# Mutating a minibinder against a DUF1330 domain-containing protein

Target, from Pseudomonadota: MEGKMSAYLIGKMSITDQARYDNYKRLTPDIVKAHGGRFISRGGQKFLLEGEAESRRVVIVEFPSVEAAQKFYNSEEYTKARHLREGAADEMQLFIVEGVDN

Starting binder: GEEEEEEEEKFSEEQWRDLIQYFRDEELPDVIKNPEDASGSLFLLRILYGLVEEALKKTKNPKKKERLRKYKKQVEALIALFEFLKEILSQ

Predicted structure:
Amino acid sequence: MEGKMSAYLIGKMSITDQARYDNYKRLTPDIVKAHGGRFISRGGQKFLLEGEAESRRVVIVEFPSVEAAQKFYNSEEYTKARHLREGAADEMQLFIVEGVDN
Amino acid sequence: GEEEEEEEEKFSEEQWRDLIQYFRDEELPDVIKNPEDASGSLFLLRILYGLVEEALKKTKNPKKKERLRKYKKQVEALIALFEFLKEILSQ
């Protein structure tokens, strides 16, 4: 399959219950992998260059396409795993950014 | 005390119990009502099975290893239960 336009699932969240959030975190790597994705950043240290600091945890997952990222998010296994983190984080944002054609 | 050999992202004993209880108390009723949904639950249970097996390979403490074997048996039982329900209720 040709390496076409990747997609990046961006997550930003403030974890408020680490133990509950960890239940979700430990299941997601295999779900991501099953949908052709891979973590390229997962709560790594941030280095502010301009503007206000992003205080939330940042996660970036690469998928082979926007469609693959959408299928991951809507899958039964991810939906059930996502339920595990209910109430464990504030200011949750998840969105997909289309990559460039390189 | 705390287990010294626990690596990042590994479950504590409380987290193992919470996950097992979640499948028993939250996922089991959902599968009984909608047996087609068992596939998603089984996917997650098989991940959990793999995680407990990895933990058993890395753990050297005999008491922690014994508790992990108990959790493994409980996950195996949940997989068998969900597989049974999927088969029986989908007919």

All structures and binding outcomes here were predicted, not measured.

## The contacts around target Arg26 and Asp30

The first mutant was F11V/G50R. Binder Phe11, in a loop, lay against target Arg26, while Gly50 in helix 3 had no steady partner. Predicted affinity rose, making this the running best. In a shifted pose, Val11 kept the Arg26 contact and Arg50 formed a salt bridge with target Asp30, a plausible but unisolated source of the gain.

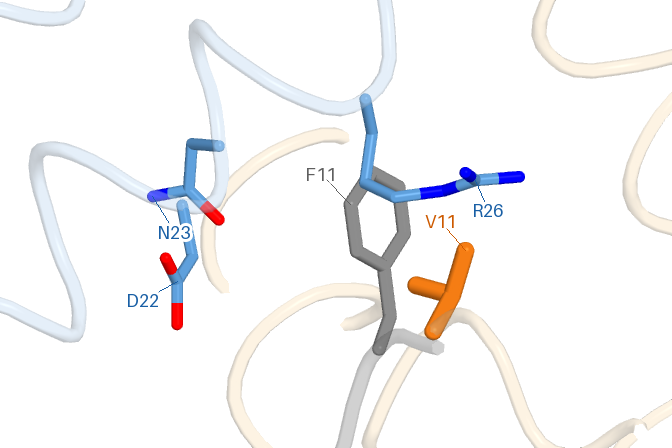
F11V beside target Asp22, Asn23 and Arg26, with the old side chain gray, the new one orange and target residues blue. These views use one predicted model apiece and draw its polar contacts as dashes; the text goes by what most predictions agree on, which may be fewer bonds.

Q15D/L51H changed Gln15 in helix 2, which grazed target Asp22, Asn23 and Arg26, and Leu51, which leaned on Arg26. The modelled interaction became much weaker. The binder moved, Asp15 paired with Arg26, and His51 hydrogen-bonded to target Asp30. Losing the leucine's packing may have outweighed these polar gains.

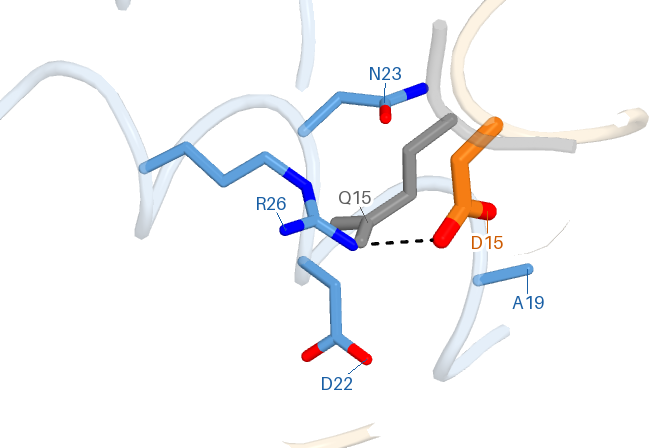
Q15D with target Asp22, Asn23 and Arg26.

## Helices 2 and 3 along the target's helices

Q15V/G40F altered the same glutamine along with Gly40, whose backbone hydrogen-bonded to target Glu76. Predicted affinity fell sharply. No reliable placement of the binder emerged, perhaps because a phenyl ring could not fit where glycine had approached so closely.

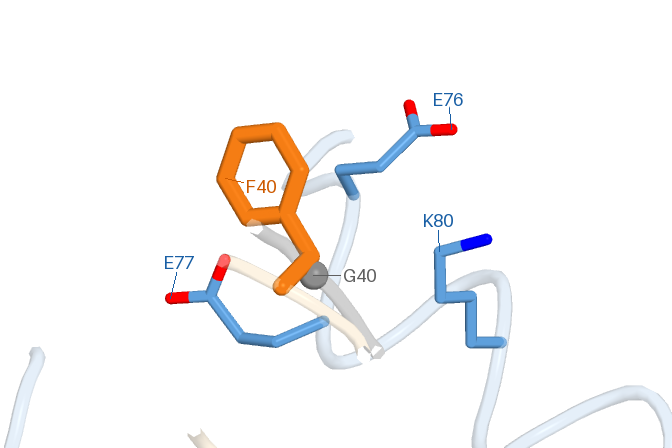
G40F near target Glu76, Glu77 and Lys80.

In Q15R/L44I, the lightly engaged Gln15 changed together with Leu44, which nestled among target Leu27, Ile31, Glu77, Lys80 and Ala81. The pair was expected to reduce affinity greatly. Arg15 bridged to target Asp22 but sat near the like-charged Arg26, and Ile44 lost Lys80 and Ala81 as the pose changed. Either repulsion or poorer packing could have been responsible.

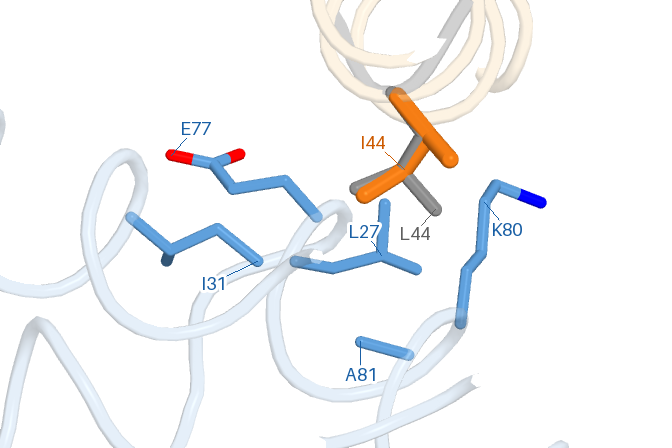
L44I among target Leu27, Ile31, Lys80 and Ala81.

Y22P/I47P replaced Tyr22, which touched target Leu84 and hydrogen-bonded to the Lys80 backbone, and Ile47, which rested on target Leu27 and Asp30. The computed interaction weakened drastically, and the binder found no convincing position. Proline lacks a backbone amide hydrogen, so both helices were probably disrupted.

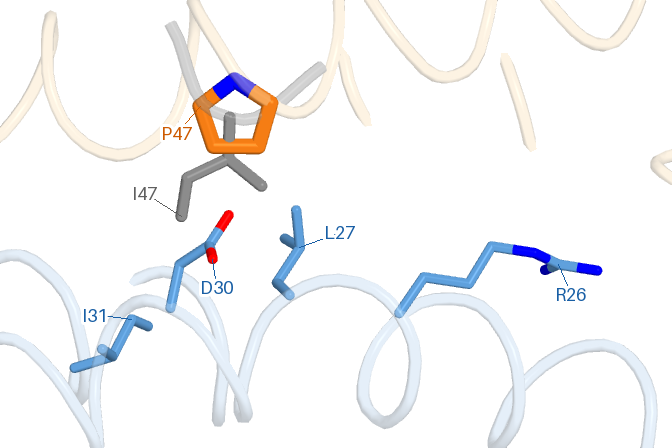
I47P facing target Leu27 and Asp30.

S41D/I47T revisited Ile47 and also changed Ser41, a hydrogen-bond partner of target Lys80. Predicted affinity climbed, and this mutant became the running best. With the binder repositioned, Asp41 formed a salt bridge with Lys80, while Thr47 kept the packing and added a hydrogen bond to target Asp30. Both seemed to suit their charged neighbors, and binder Phe23 now reached target Leu27.

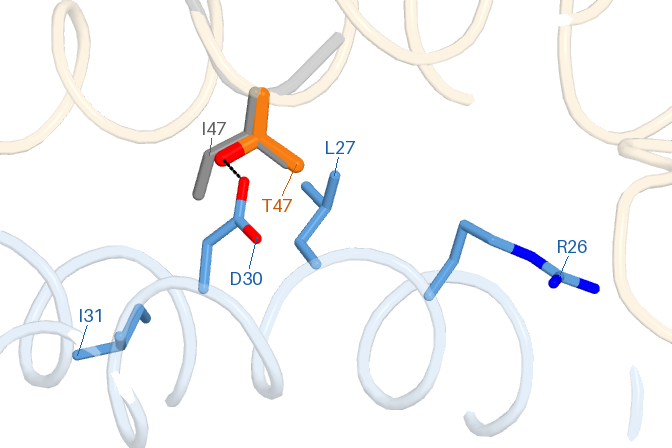
I47T facing target Leu27 and Asp30.

Next came D18L/F43I. Asp18 merely brushed target Asn23, whereas Phe43 spread across target Asp30, Ile31, Ala34 and Glu77. A steep drop in predicted affinity followed. Leu18 remained peripheral and Ile43 retained only Glu77, suggesting that the broad ring had been needed to cover this patch.

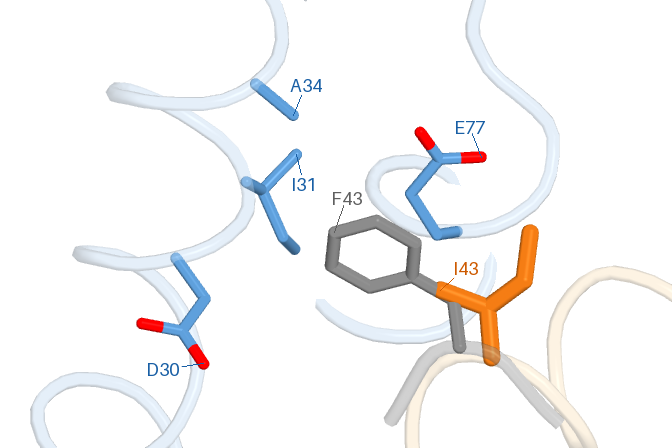
F43I with target Asp30, Ile31, Ala34 and Glu77.

## The charged rim

Q15D/D37T changed Gln15, by now hydrogen-bonded to the backbone of target Asp22, and Asp37, which only skimmed target Lys80. The modelled interaction grew stronger, and both mutations entered the running best. Asp15 formed a salt bridge with target Arg26, Thr37 hydrogen-bonded to Lys80, and binder Tyr22 gained a hydrogen bond to the target's Leu84 backbone. The contrast with Q15D/L51H suggested that His51, or the earlier background, had caused that loss.

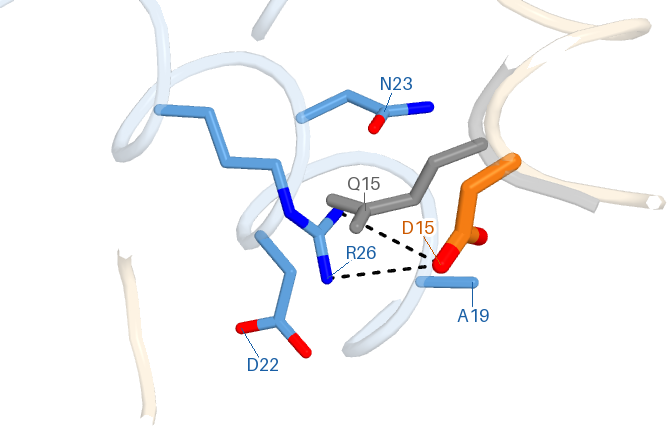
Q15D with target Ala19, Asp22, Asn23 and Arg26.

E7F/T47I combined a change at Glu7, which had no lasting target contact, with a reversion of Thr47, the hydrogen-bond partner of target Asp30. Predicted affinity fell a long way. Phe7 engaged nothing, and Ile47 still packed but could not make the bond. This argued for the threonine hydroxyl, although contacts from binder Tyr22, Phe23 and Glu26 were also lost.

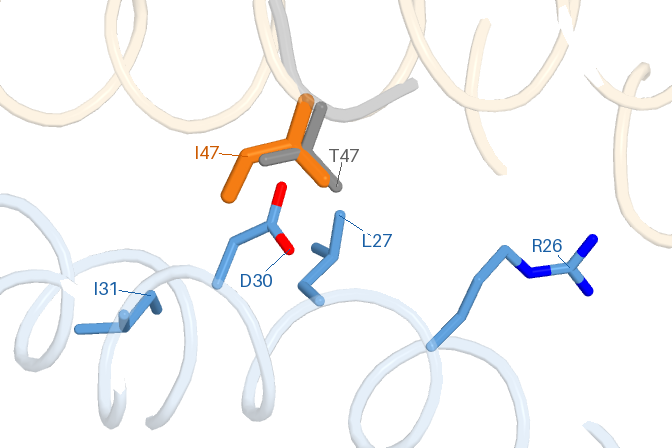
T47I beside target Leu27 and Asp30.

V31K/R50Q mutated Val31, at the fringe of target Lys80, and Arg50, salt-bridged to target Asp30. The combination was expected to reduce affinity substantially. Binder Lys31 put a positive charge near Lys80 and Gln50 scarcely reached Asp30, so the electrostatics probably suffered at both sites.

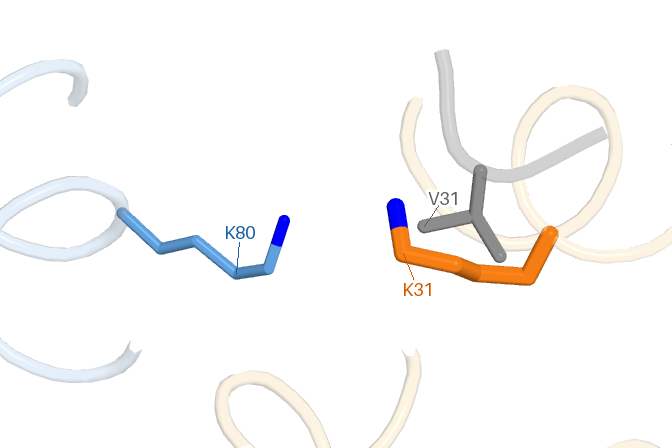
V31K next to target Lys80.

## The patch between target Leu27 and Leu84

E4K/L44D changed Glu4, a loop residue without a steady partner, and Leu44, then seated against target Leu27, Ile31, Lys80 and Ala81. The modelled interaction got weaker. Lys4 made no stable contact, while Asp44 touched only Leu27 and Glu77. A carboxylate was likely a poor match for this largely nonpolar site.

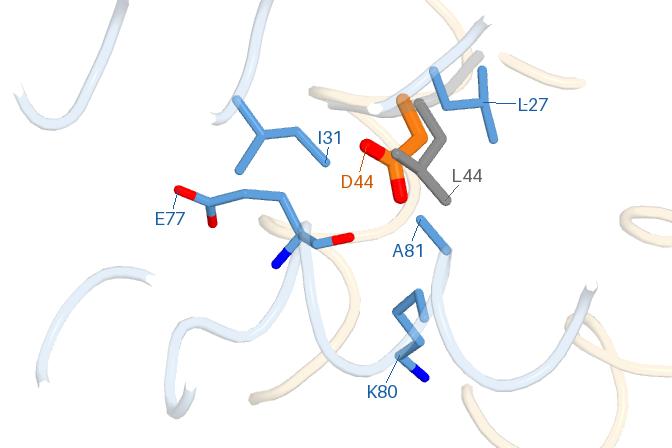
L44D among target Leu27, Ile31, Glu77 and Ala81.

D15E/L44Y lengthened Asp15, the partner of target Arg26, and enlarged Leu44 in the same patch. Predicted affinity dropped heavily. Glu15 kept the salt bridge but came close to target Asp22, another acid. Tyr44 preserved the leucine's contacts, yet binder Leu19 and Phe23 parted from target Leu84 and Leu27, respectively, possibly because the ring propped the surfaces apart.

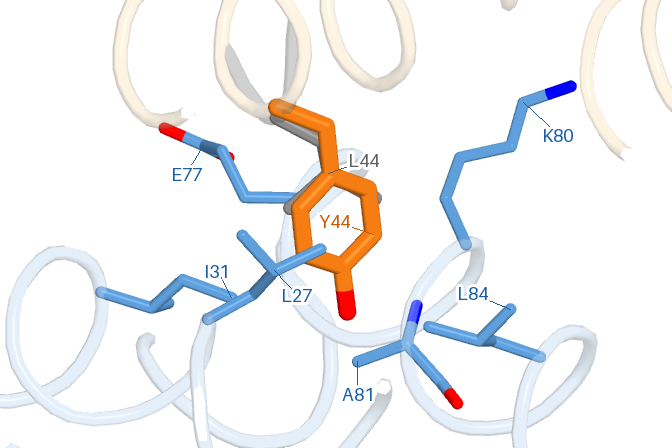
L44Y with target Leu27, Ile31, Lys80 and Ala81.

L19V/S39Y involved Leu19, which lay on target Asn23 and Leu84, and Ser39, which hardly met target Glu76. It was expected to reduce affinity. Tyr39 settled against Glu76, but Val19 appeared too short to reach Leu84, and binder Lys10 and Val11 let go of target Arg26.

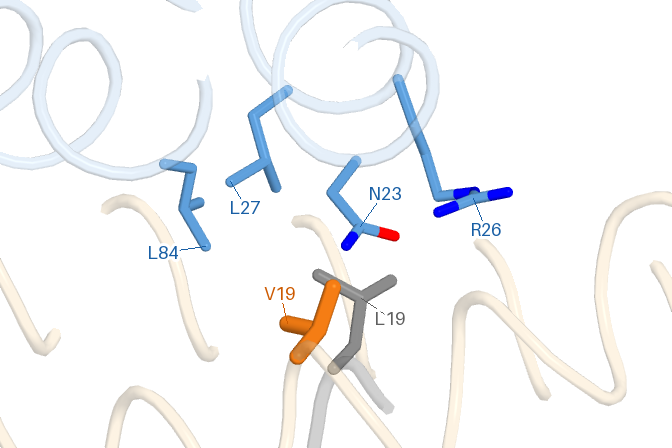
L19V between target Asn23 and Leu84.

L19V/E27Y paired the same shortening with replacement of binder Glu27, which was salt-bridged to target Lys80. Predicted affinity declined. In an altered pose, Tyr27 touched target Lys80 and His83 and hydrogen-bonded to the Lys80 backbone. That apparently did not repay the lost charge pair and Val19's renewed loss of Leu84.

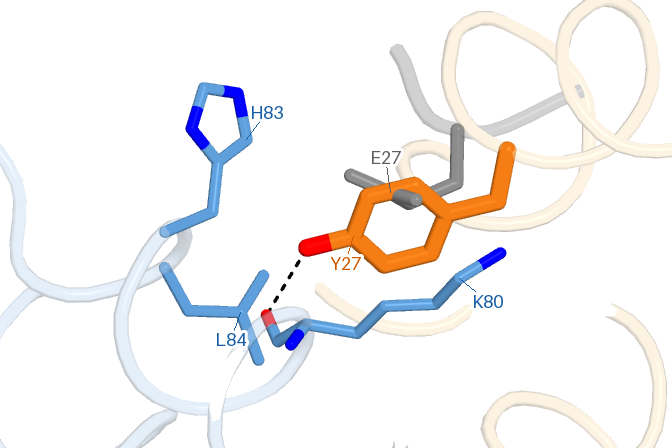
E27Y near target Lys80, His83 and Leu84.

## Helix 3 and the flanking charges

L44I/R50Q changed both the leucine in the nonpolar patch and the arginine paired with target Asp30. The computed interaction was far weaker. Ile44 lost target Ile31, and Gln50 made only glancing contact with Asp30. Each mutation had appeared in an earlier large predicted loss, so neither could be singled out.

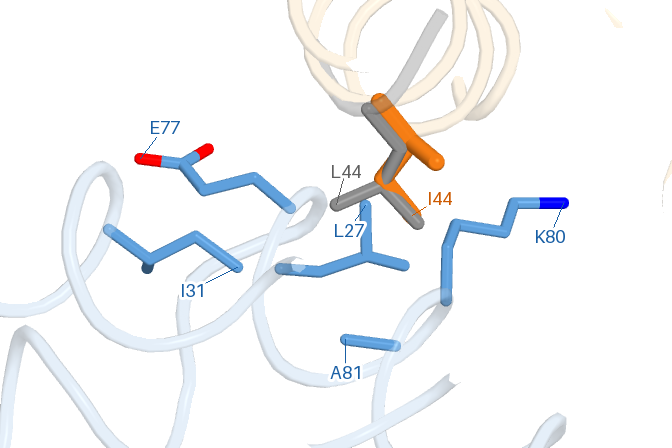
L44I with target Leu27, Ile31, Lys80 and Ala81.

D15Y/R50Y put tyrosines in place of the residues bridging to target Arg26 and Asp30. Down went the predicted affinity. Tyr15 still lay on Arg26, but Tyr50 found no steady partner, and binder Lys10 and Val11 lost Arg26. Aromatic bulk seemed a poor substitute for complementary charge.

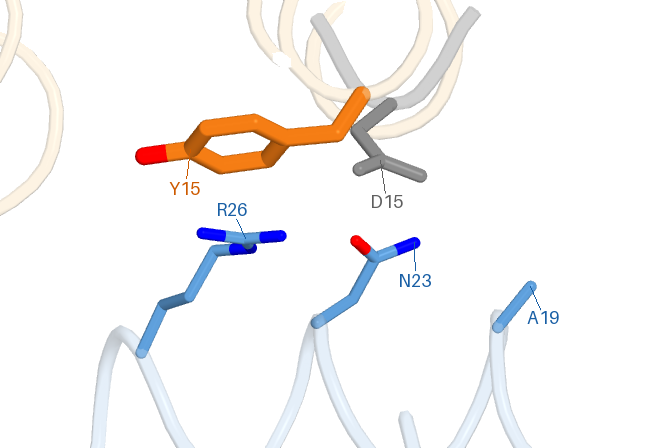
D15Y beside target Asn23 and Arg26.

D41T/L44W changed Asp41, paired with target Lys80, and Leu44, packed against that lysine and target Leu27, Ile31 and Ala81. The modelled interaction weakened severely. Thr41 hydrogen-bonded to Lys80, and the binder's own Asp30 picked up a salt bridge there. Trp44 reached target Leu84 and the Glu77 backbone but left Ile31, while binder Leu19 lost Leu84, hinting at crowding.

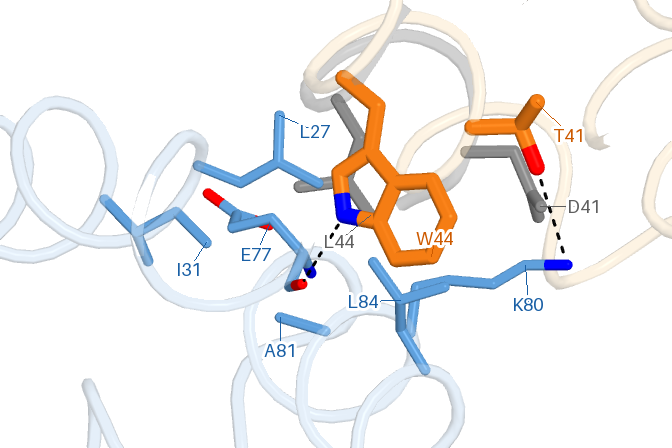
D41T/L44W among target Leu27, Glu77, Lys80 and Leu84.

## What the target wants from a binder

The best design carried F11V/Q15D/D37T/S41D/I47T/G50R, with a confidently modelled interface and far higher predicted affinity than the start.

Final binder: GEEEEEEEEKVSEEDWRDLIQYFRDEELPDVIKNPETASGDLFLLRTLYRLVEEALKKTKNPKKKERLRKYKKQVEALIALFEFLKEILSQ

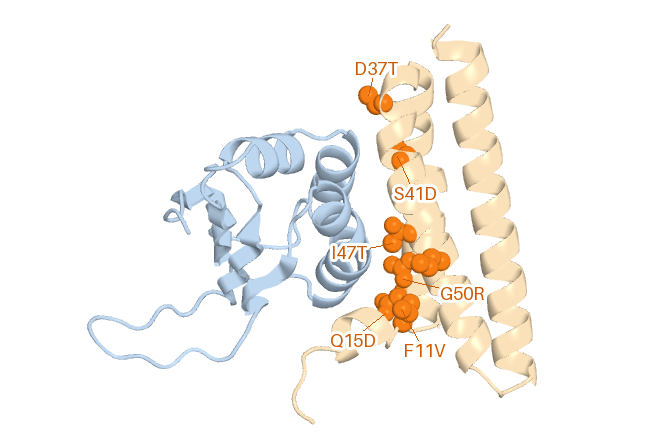
The final complex, with the target pale blue, the binder pale orange and side chains that differ from the start as orange spheres.

The predictions favored a closely fitted nonpolar center. Binder Leu44 sat among target Leu27, Ile31 and Ala81, and every mutant replacing it lost predicted affinity. Binder Phe43 covered target Ile31 and Ala34, Phe23 met Leu27, and Leu19 and Tyr22 reached Leu84.

Around that center, they favored polar partners for the target's charges. Target Arg26 took binder Asp15, with packing from Val11 and Leu51 and a backbone hydrogen bond from Lys10. Target Asp30 took Arg50 and the Thr47 hydroxyl, target Lys80 took Glu27, Asp41 and Thr37, and target Arg20 took Glu26.

They disfavored prolines in the binding helices, smaller side chains at binder positions 19 and 43, bulk at 40 and 44, loss of the salt bridges, and positive charges near target Arg26 or Lys80. Because all mutations came in pairs, each single-position preference remained an inference.